Biochemist: Which surface does this 86-residue minibinder cover on its target, an SRPBCC family protein from Micrococcales?

The target: MKIRNTHRRHLAATTGEVDTLLDGLGSNTDALWPRHLWFPMRLDRQVAAGAKGGHGPVRYRCTARARGCVVFEFDTILGSPHWHGEHRFVVHPRPIGSVLVHELELEVPLPQYMQWIFLVGPLHDAVLEDLLDRADGVAAARWSLWVRLLRRALPAVRARRPINS

The starting binder: MPPSLKEQLLRALVKLLENRDDFAKVERYMREMARIEREAYEELGPGRMDRFLRKLERVAREYMRAKASGDWSRFRAAVAEALEGD

A model of the two together, with the target as the first chain:
């Protein structure tokens, strides 16, 4: 079963400014990952090829870091190694600002595909839109009802208290 | 009279809850809810939509509680509140 997922946002920030945000991913100074709303992303070192980590039950390693590009390969999700593929951030220059793109491509067996449809995918979409809102300086989460229900049922996906308002 | 977007979303949620053990039906109602939500955000705006979605979260909570306890009175009240008030 193939999964392809894309999120994008036009930002006022330049590619260089966005690239600086990407350097901070998974660190204590992370200004991109929406840790005020979601369980934080952590990496064992500064984002570069070989850095390992993830967020909560989602584990991955960085396989490439270049100007305007970060690629992660999935290790496990919910303890399962059957999530074969990658996710990446790519920033593209525009005449004004930039476009930040997050792309995810997976090949999974049916059980993981069902988990994607009902759990992993909806939460992923919400996290990425909150991430893009943070990069865009917008302060309003617009979660679907399904995501609101999942957050209530799975409190471990939420941010730890206290956090910056 | 065609049902309002609020009524459509509430009905889709209740159908999802009633069929929560049928993957094909849950997926169908999830997609229906997402479609209705996009239109409802346009009609209500973010503030009113947020308040309505909080009422629907209560409806879902009271459904699960009632399913476990057998007492449906709070669920019926939650549904009525979601349909009546702004």
């Amino acid at each position: 079963m193939k999964i392809r997922n894309t999120h994008r946002r036009h930002l006022a920030a330049t590619t260089g400014e966005v690239d600086t945000l990407l350097d901070g991913l998974g660190s204590n100074t992370d200004a991109l990952w929406p840790r005020h709303l979601w369980f934080p992303m952590r990496l064992d070192r500064q984002v570069a090829a070989g850095a390992k980590g993830g967020h909560g039950p989602v584990r991955y390693r960085c396989t490439a870091r270049a100007r305007g590009c970060v690629v992660f390969e999935f290790d496990t999700i919910l303890g399962s190694p059957h999530w074969h593929g990658e996710h990446r951030f790519v920033v593209h220059p525009r005449p004004i600002g930039s476009v930040l793109v997050h792309e995810l491509e997976l090949e999974v067996p049916l059980p993981q595909y069902m988990q994607w449809i009902f759990l992993v995918g909806p939460l992923h979409d919400a996290v990425l839109e909150d991430l893009l809102d943070r990069a865009d300086g917008v302060a309003a989460a617009r979660w679907s009802l399904w995501v609101r229900l999942l957050r209530r049922a799975l409190p471990a996906v939420r941010a730890r208290r206290p956090i910056n308002s | 009279m065609p049902p309002s977007l609020k009524e459509q979303l509430l009905r889709a949620l209740v159908k999802l809850l009633e069929n929560r053990d049928d993957f094909a039906k849950v997926e169908r109602y999830m997609r229906e809810m997402a479609r209705i939500e996009r239109e409802a955000y346009e009609e209500l705006g973010p503030g009113r939509m947020d308040r309505f979605l909080r009422k629907l979260e209560r409806v879902a909570r009271e459904y699960m509680r009632a399913k476990a306890s057998g007492d449906w009175s709070r669920f019926r009240a939650a549904v009525a509140e979601a349909l009546e008030g702004d």

Structural biologist: It covers a mostly helical patch. The target offers hydrophobic side chains at Met114, Ile117, Phe118, Leu145, Trp146 and Leu149, alongside Ser144 and the positively charged Arg142, Arg148 and Arg152. All structures and binding effects here are computed, and none is measured.

Biochemist: What does Phe23Arg do in the first round?

Structural biologist: Phe23, in the binder's second helix, rests against target Met114 and Phe118. The change is computed to be unfavorable. No reliable pose emerges, but a charged group probably suits these greasy neighbors poorly.

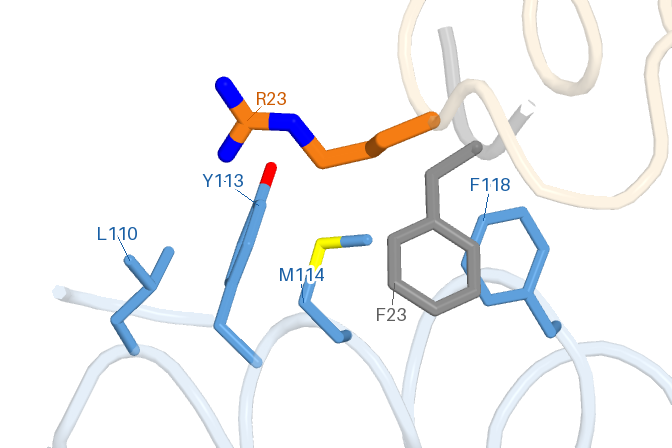
Phe23Arg near target Met114 and Phe118, with the old side chain gray, the new one orange and target residues blue. Throughout, dashed lines are the polar contacts of just the one model drawn; only those that persist from model to model count as bonds in the text.

Biochemist: And Glu37Asp, further along that helix?

Structural biologist: Glu37 touches target Ser144 and Leu145 and hydrogen-bonds to the Leu145 backbone. Shortening it is computed to be strongly unfavorable. The variant's placement is uncertain, though aspartate may simply fall short of that backbone.

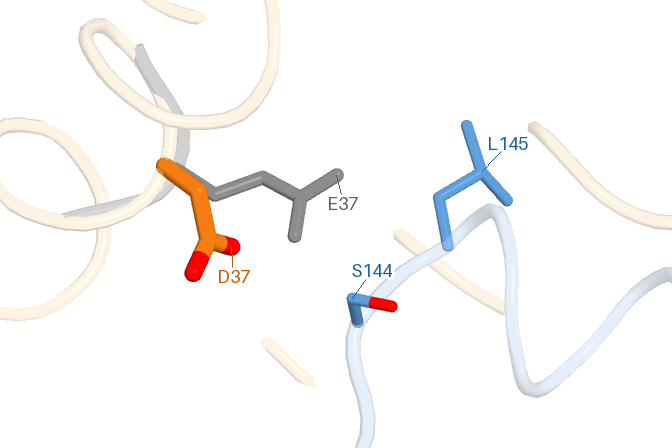
Glu37Asp, overlaid on the earlier design's pose, beside target Ser144 and Leu145.

Biochemist: What about Ala60Gly, in the binder's third helix?

Structural biologist: The alanine's methyl group meets target Leu149, and removing it is computed to be very unfavorable. There is no dependable structure to inspect, but glycine could both forfeit that contact and loosen the helix.

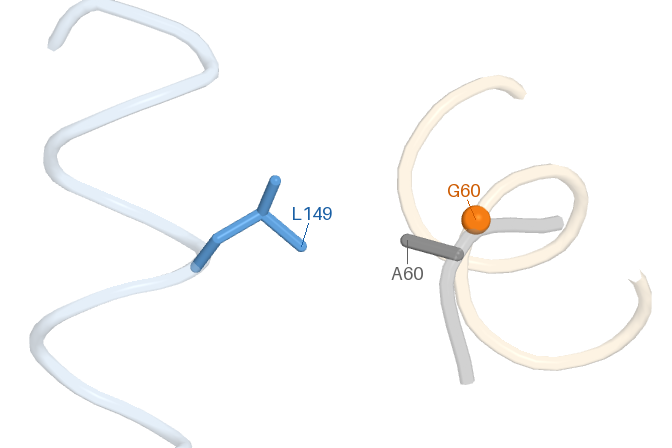
Ala60Gly shown with target Leu149.

Biochemist: How does Leu56Thr fare?

Structural biologist: Leu56, a turn earlier, is among several binder side chains surrounding target Leu145. Threonine is computed to be highly unfavorable, so the start remains the running best. Its contacts are unresolved; a shorter, more polar residue would plausibly cover Leu145 less well.

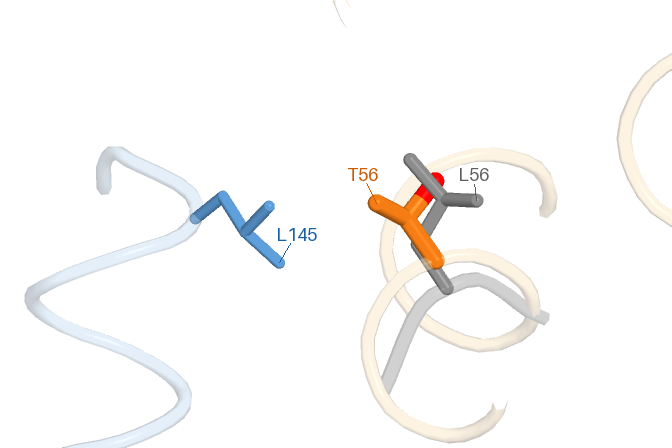
Leu56Thr shown with target Leu145.

Biochemist: What happens with Arg54Thr?

Structural biologist: Arg54, also in the third helix, puts its positive charge near target Arg148. The change is computed to be favorable and joins the running best. Threonine only grazes Arg148, so the gain likely comes from relieving repulsion.

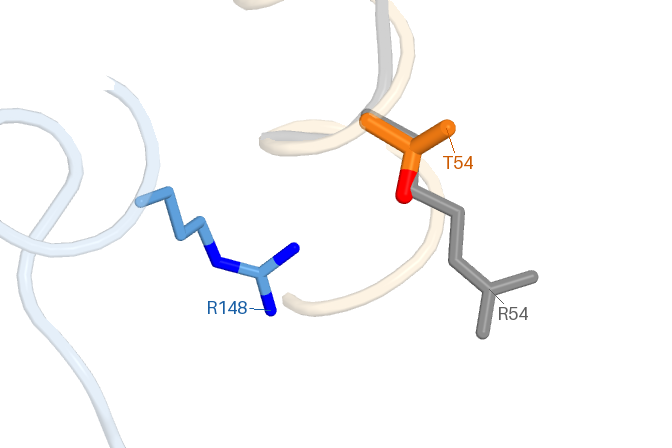
Arg54Thr beside target Arg148.

Biochemist: And Leu53Trp, next door?

Structural biologist: In the running best, Leu53 lies against target Arg148. Tryptophan here is computed to be strongly unfavorable. The binder cannot be placed with confidence, perhaps because the large ring crowds a closely fitted region.

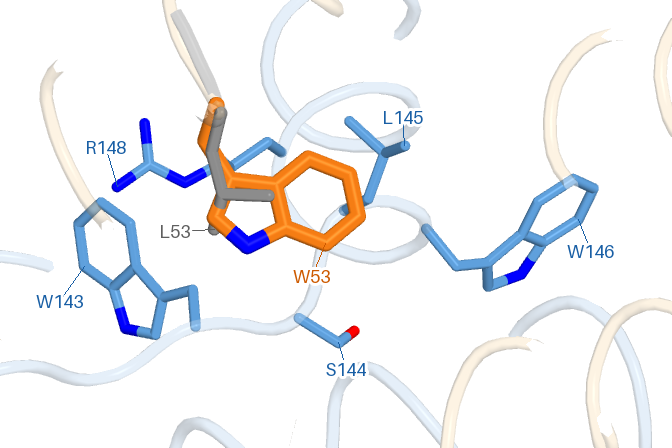
Leu53Trp, overlaid on the earlier design's pose, near target Leu145, Trp146 and Arg148.

Biochemist: What does Met30Trp do?

Structural biologist: Met30, in the second helix, contacts the rings of target Phe118 and Trp146. This change too is computed to be very unfavorable. No trustworthy pose results, but a rigid indole may not fit where flexible methionine does.

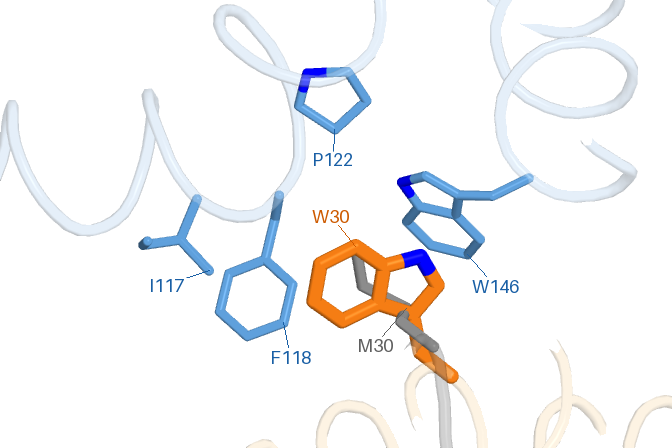
Met30Trp among target Ile117, Phe118, Pro122 and Trp146.

Biochemist: How about Glu57Asp?

Structural biologist: From the third helix, Glu57 lies along target Arg148 and forms salt bridges with it and Arg152. Aspartate is computed to be highly unfavorable. It keeps the bridge to Arg152 but loses Arg148, which suggests that reach matters as well as charge.

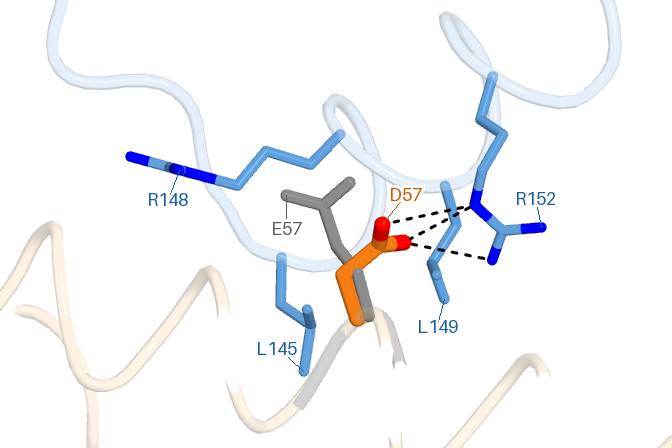
Glu57Asp with target Arg148 and Arg152.

Biochemist: What comes of Glu37Ser?

Structural biologist: Glu37 still touches target Ser144 and bonds to the Leu145 backbone. Replacing it with serine is computed to be strongly unfavorable. The pose is uncertain, but a short hydroxyl presumably cannot stand in for the longer carboxylate.

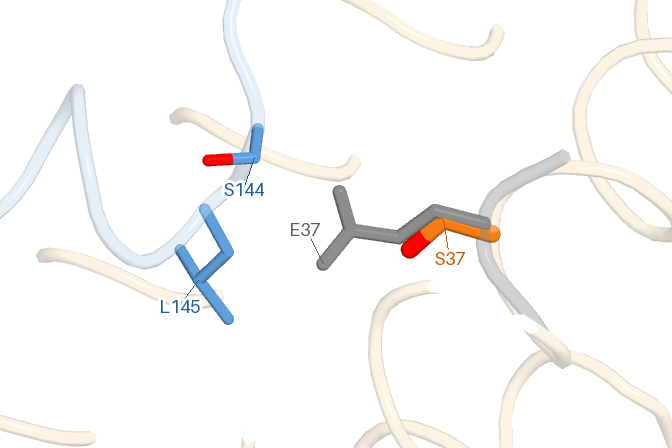
Glu37Ser, overlaid on the earlier design's pose, near target Ser144 and Leu145.

Biochemist: And the round with Met30Arg?

Structural biologist: This again replaces the methionine against target Phe118 and Trp146. It is computed to be favorable and is carried forward with Thr54. Arg30 stays against Trp146 and adds a hydrogen bond to the backbone of target Ile117. Its flexible stem probably preserves some packing while its tip reaches a polar partner.

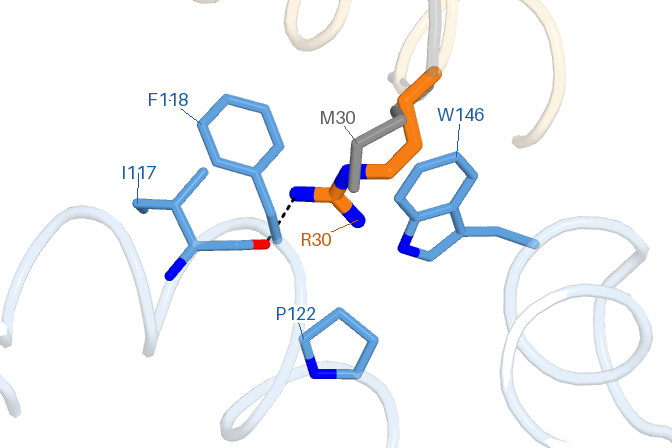
Met30Arg among target Ile117, Phe118, Pro122 and Trp146.

Biochemist: What about Glu27Tyr, one turn away?

Structural biologist: Glu27 leans on target Ile117 and Phe118. Tyrosine is computed to be favorable, and the running best takes it on. It touches the same residues, so the likely advantage is an aromatic ring in place of a charge against a hydrophobic surface.

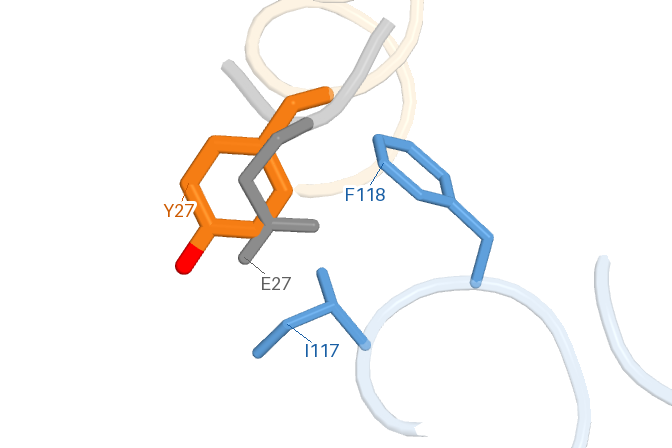
Glu27Tyr beside target Ile117 and Phe118.

Biochemist: How does Phe23Pro compare?

Structural biologist: Phe23 still contacts target Met114 and Phe118. The change is computed to be about neutral, and phenylalanine stays. Proline retains only the Phe118 contact, so touching Met114 seems dispensable, and a smaller nonpolar residue may be enough.

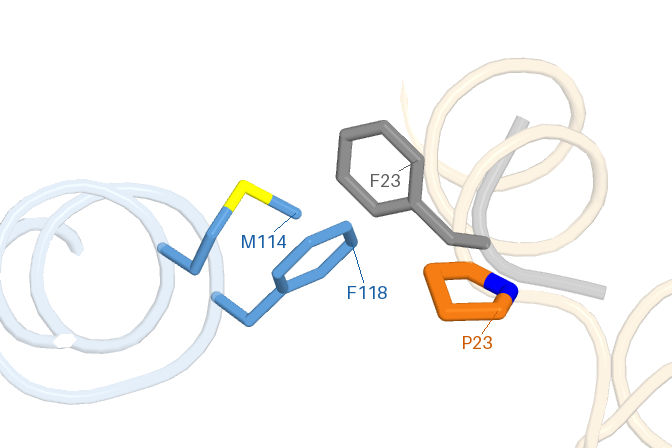
Phe23Pro beside target Met114 and Phe118.

Biochemist: What does Arg30Phe do?

Structural biologist: Arg30 bonds to the target's Ile117 backbone and rests on Trp146. Phenylalanine is computed to be unfavorable. It touches target Ile117, Phe118 and Trp146 but cannot make the hydrogen bond. Elsewhere, binder Val26 loses contact with Trp146, and binder Glu37 and Leu53 no longer pack against target Leu145. The ring may therefore shift the binder as well as cost a bond.

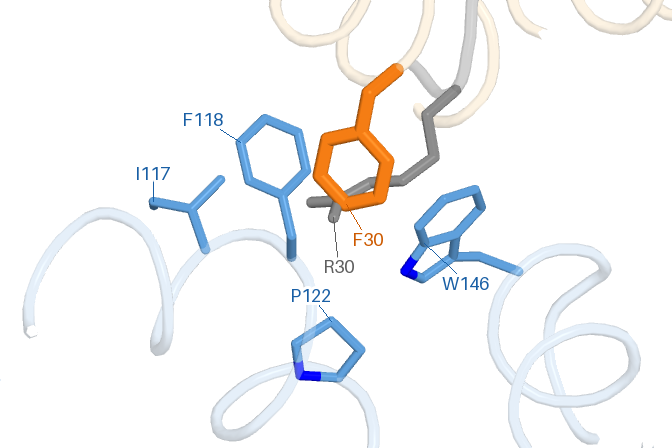
Arg30Phe among target Ile117, Phe118, Pro122 and Trp146.

Biochemist: And Leu53Asn?

Structural biologist: Leu53 now touches both Leu145 and Arg148 on the target. The change is computed to be unfavorable. Asparagine keeps only Arg148. Binder Leu9 gains contact with Leu145 while binder Leu13 loses it, and a hydrogen bond that binder Thr54 makes to Arg148 in the running best disappears. A small polar residue probably unsettles the packing around Leu145.

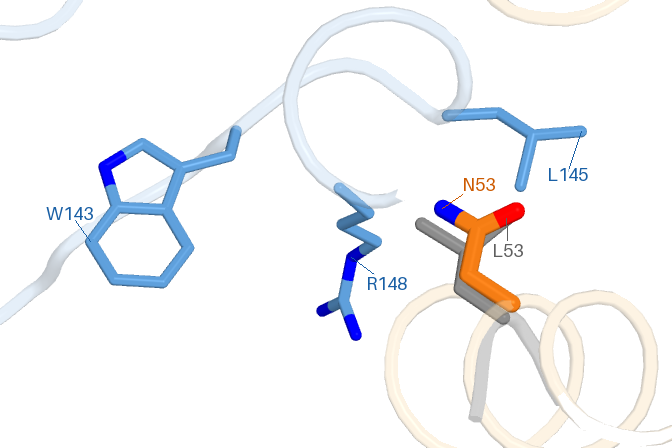
Leu53Asn with target Trp143, Leu145 and Arg148.

Biochemist: What happens with Arg61Lys?

Structural biologist: Arg61, in the third helix, sits near the like charge of target Arg152. The swap is computed to make little difference and is not kept. Lysine is also positive and also near Arg152, so any repulsion presumably persists.

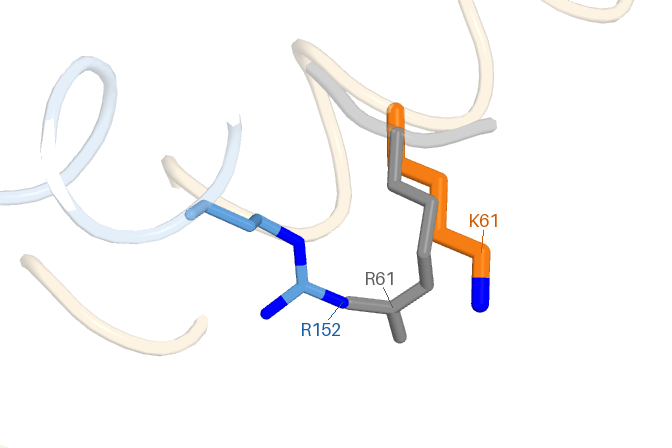
Arg61Lys beside target Arg152.

Biochemist: How does Glu37Arg fare?

Structural biologist: Glu37 contacts target Ser144 and Leu145, with its backbone hydrogen bond in place. Reversing its charge is computed to be highly unfavorable. No reliable pose is available, but arginine's side chain cannot accept that bond and may be repelled by the target's nearby arginines.

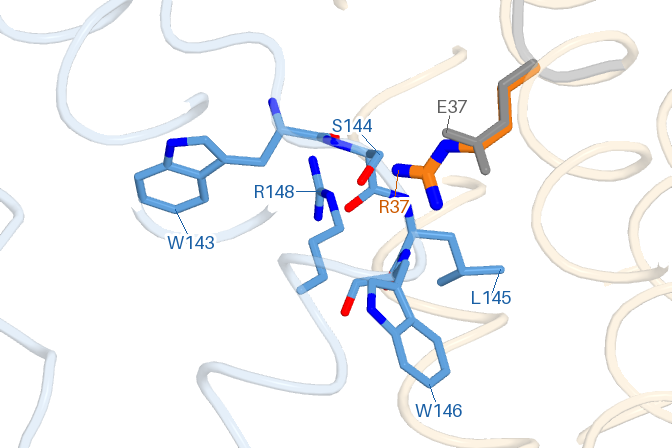
Glu37Arg, overlaid on the earlier design's pose, near target Ser144, Leu145 and Arg148.

Biochemist: Which design ranks best overall?

Structural biologist: The one combining Glu27Tyr, Met30Arg and Arg54Thr. It is computed to be far more favorable than the start, and its interface is predicted with confidence.

Its sequence: MPPSLKEQLLRALVKLLENRDDFAKVYRYRREMARIEREAYEELGPGRMDRFLTKLERVAREYMRAKASGDWSRFRAAVAEALEGD

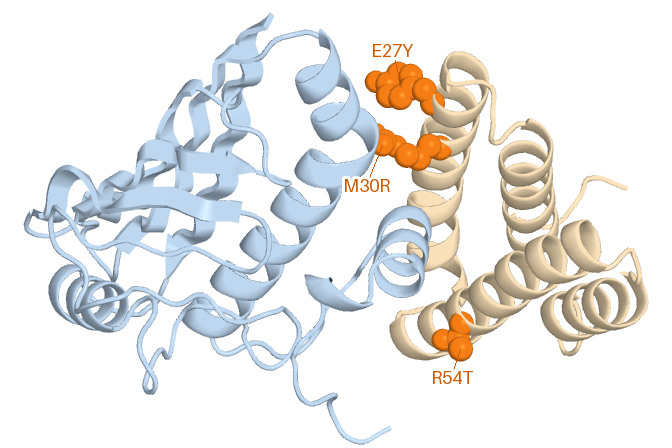
The whole final complex, with the target pale blue, the binder pale orange and the side chains from Glu27Tyr, Met30Arg and Arg54Thr as orange spheres.

Biochemist: So what does this target want from a binder?

Structural biologist: The predictions favor a hydrophobic cradle for target Leu145, formed by binder Leu13, Met33, Leu53 and Leu56, with glutamate at binder position 37 bonding to its backbone. Over target Ile117, Phe118 and Trp146, they favor binder Tyr27 and an Arg30 that combines packing with a backbone hydrogen bond, while position 23 takes phenylalanine or proline. Facing target Arg148 and Arg152, they prefer the long acidic side chain of binder Glu57 and an uncharged Thr54.

In the binder, they disfavor arginine at 23 or 54, aromatic rings at 30, and aspartate, serine or arginine at 37. They also argue against a bulky or polar replacement for Leu53, threonine at 56, a shorter acid at 57 and glycine at 60.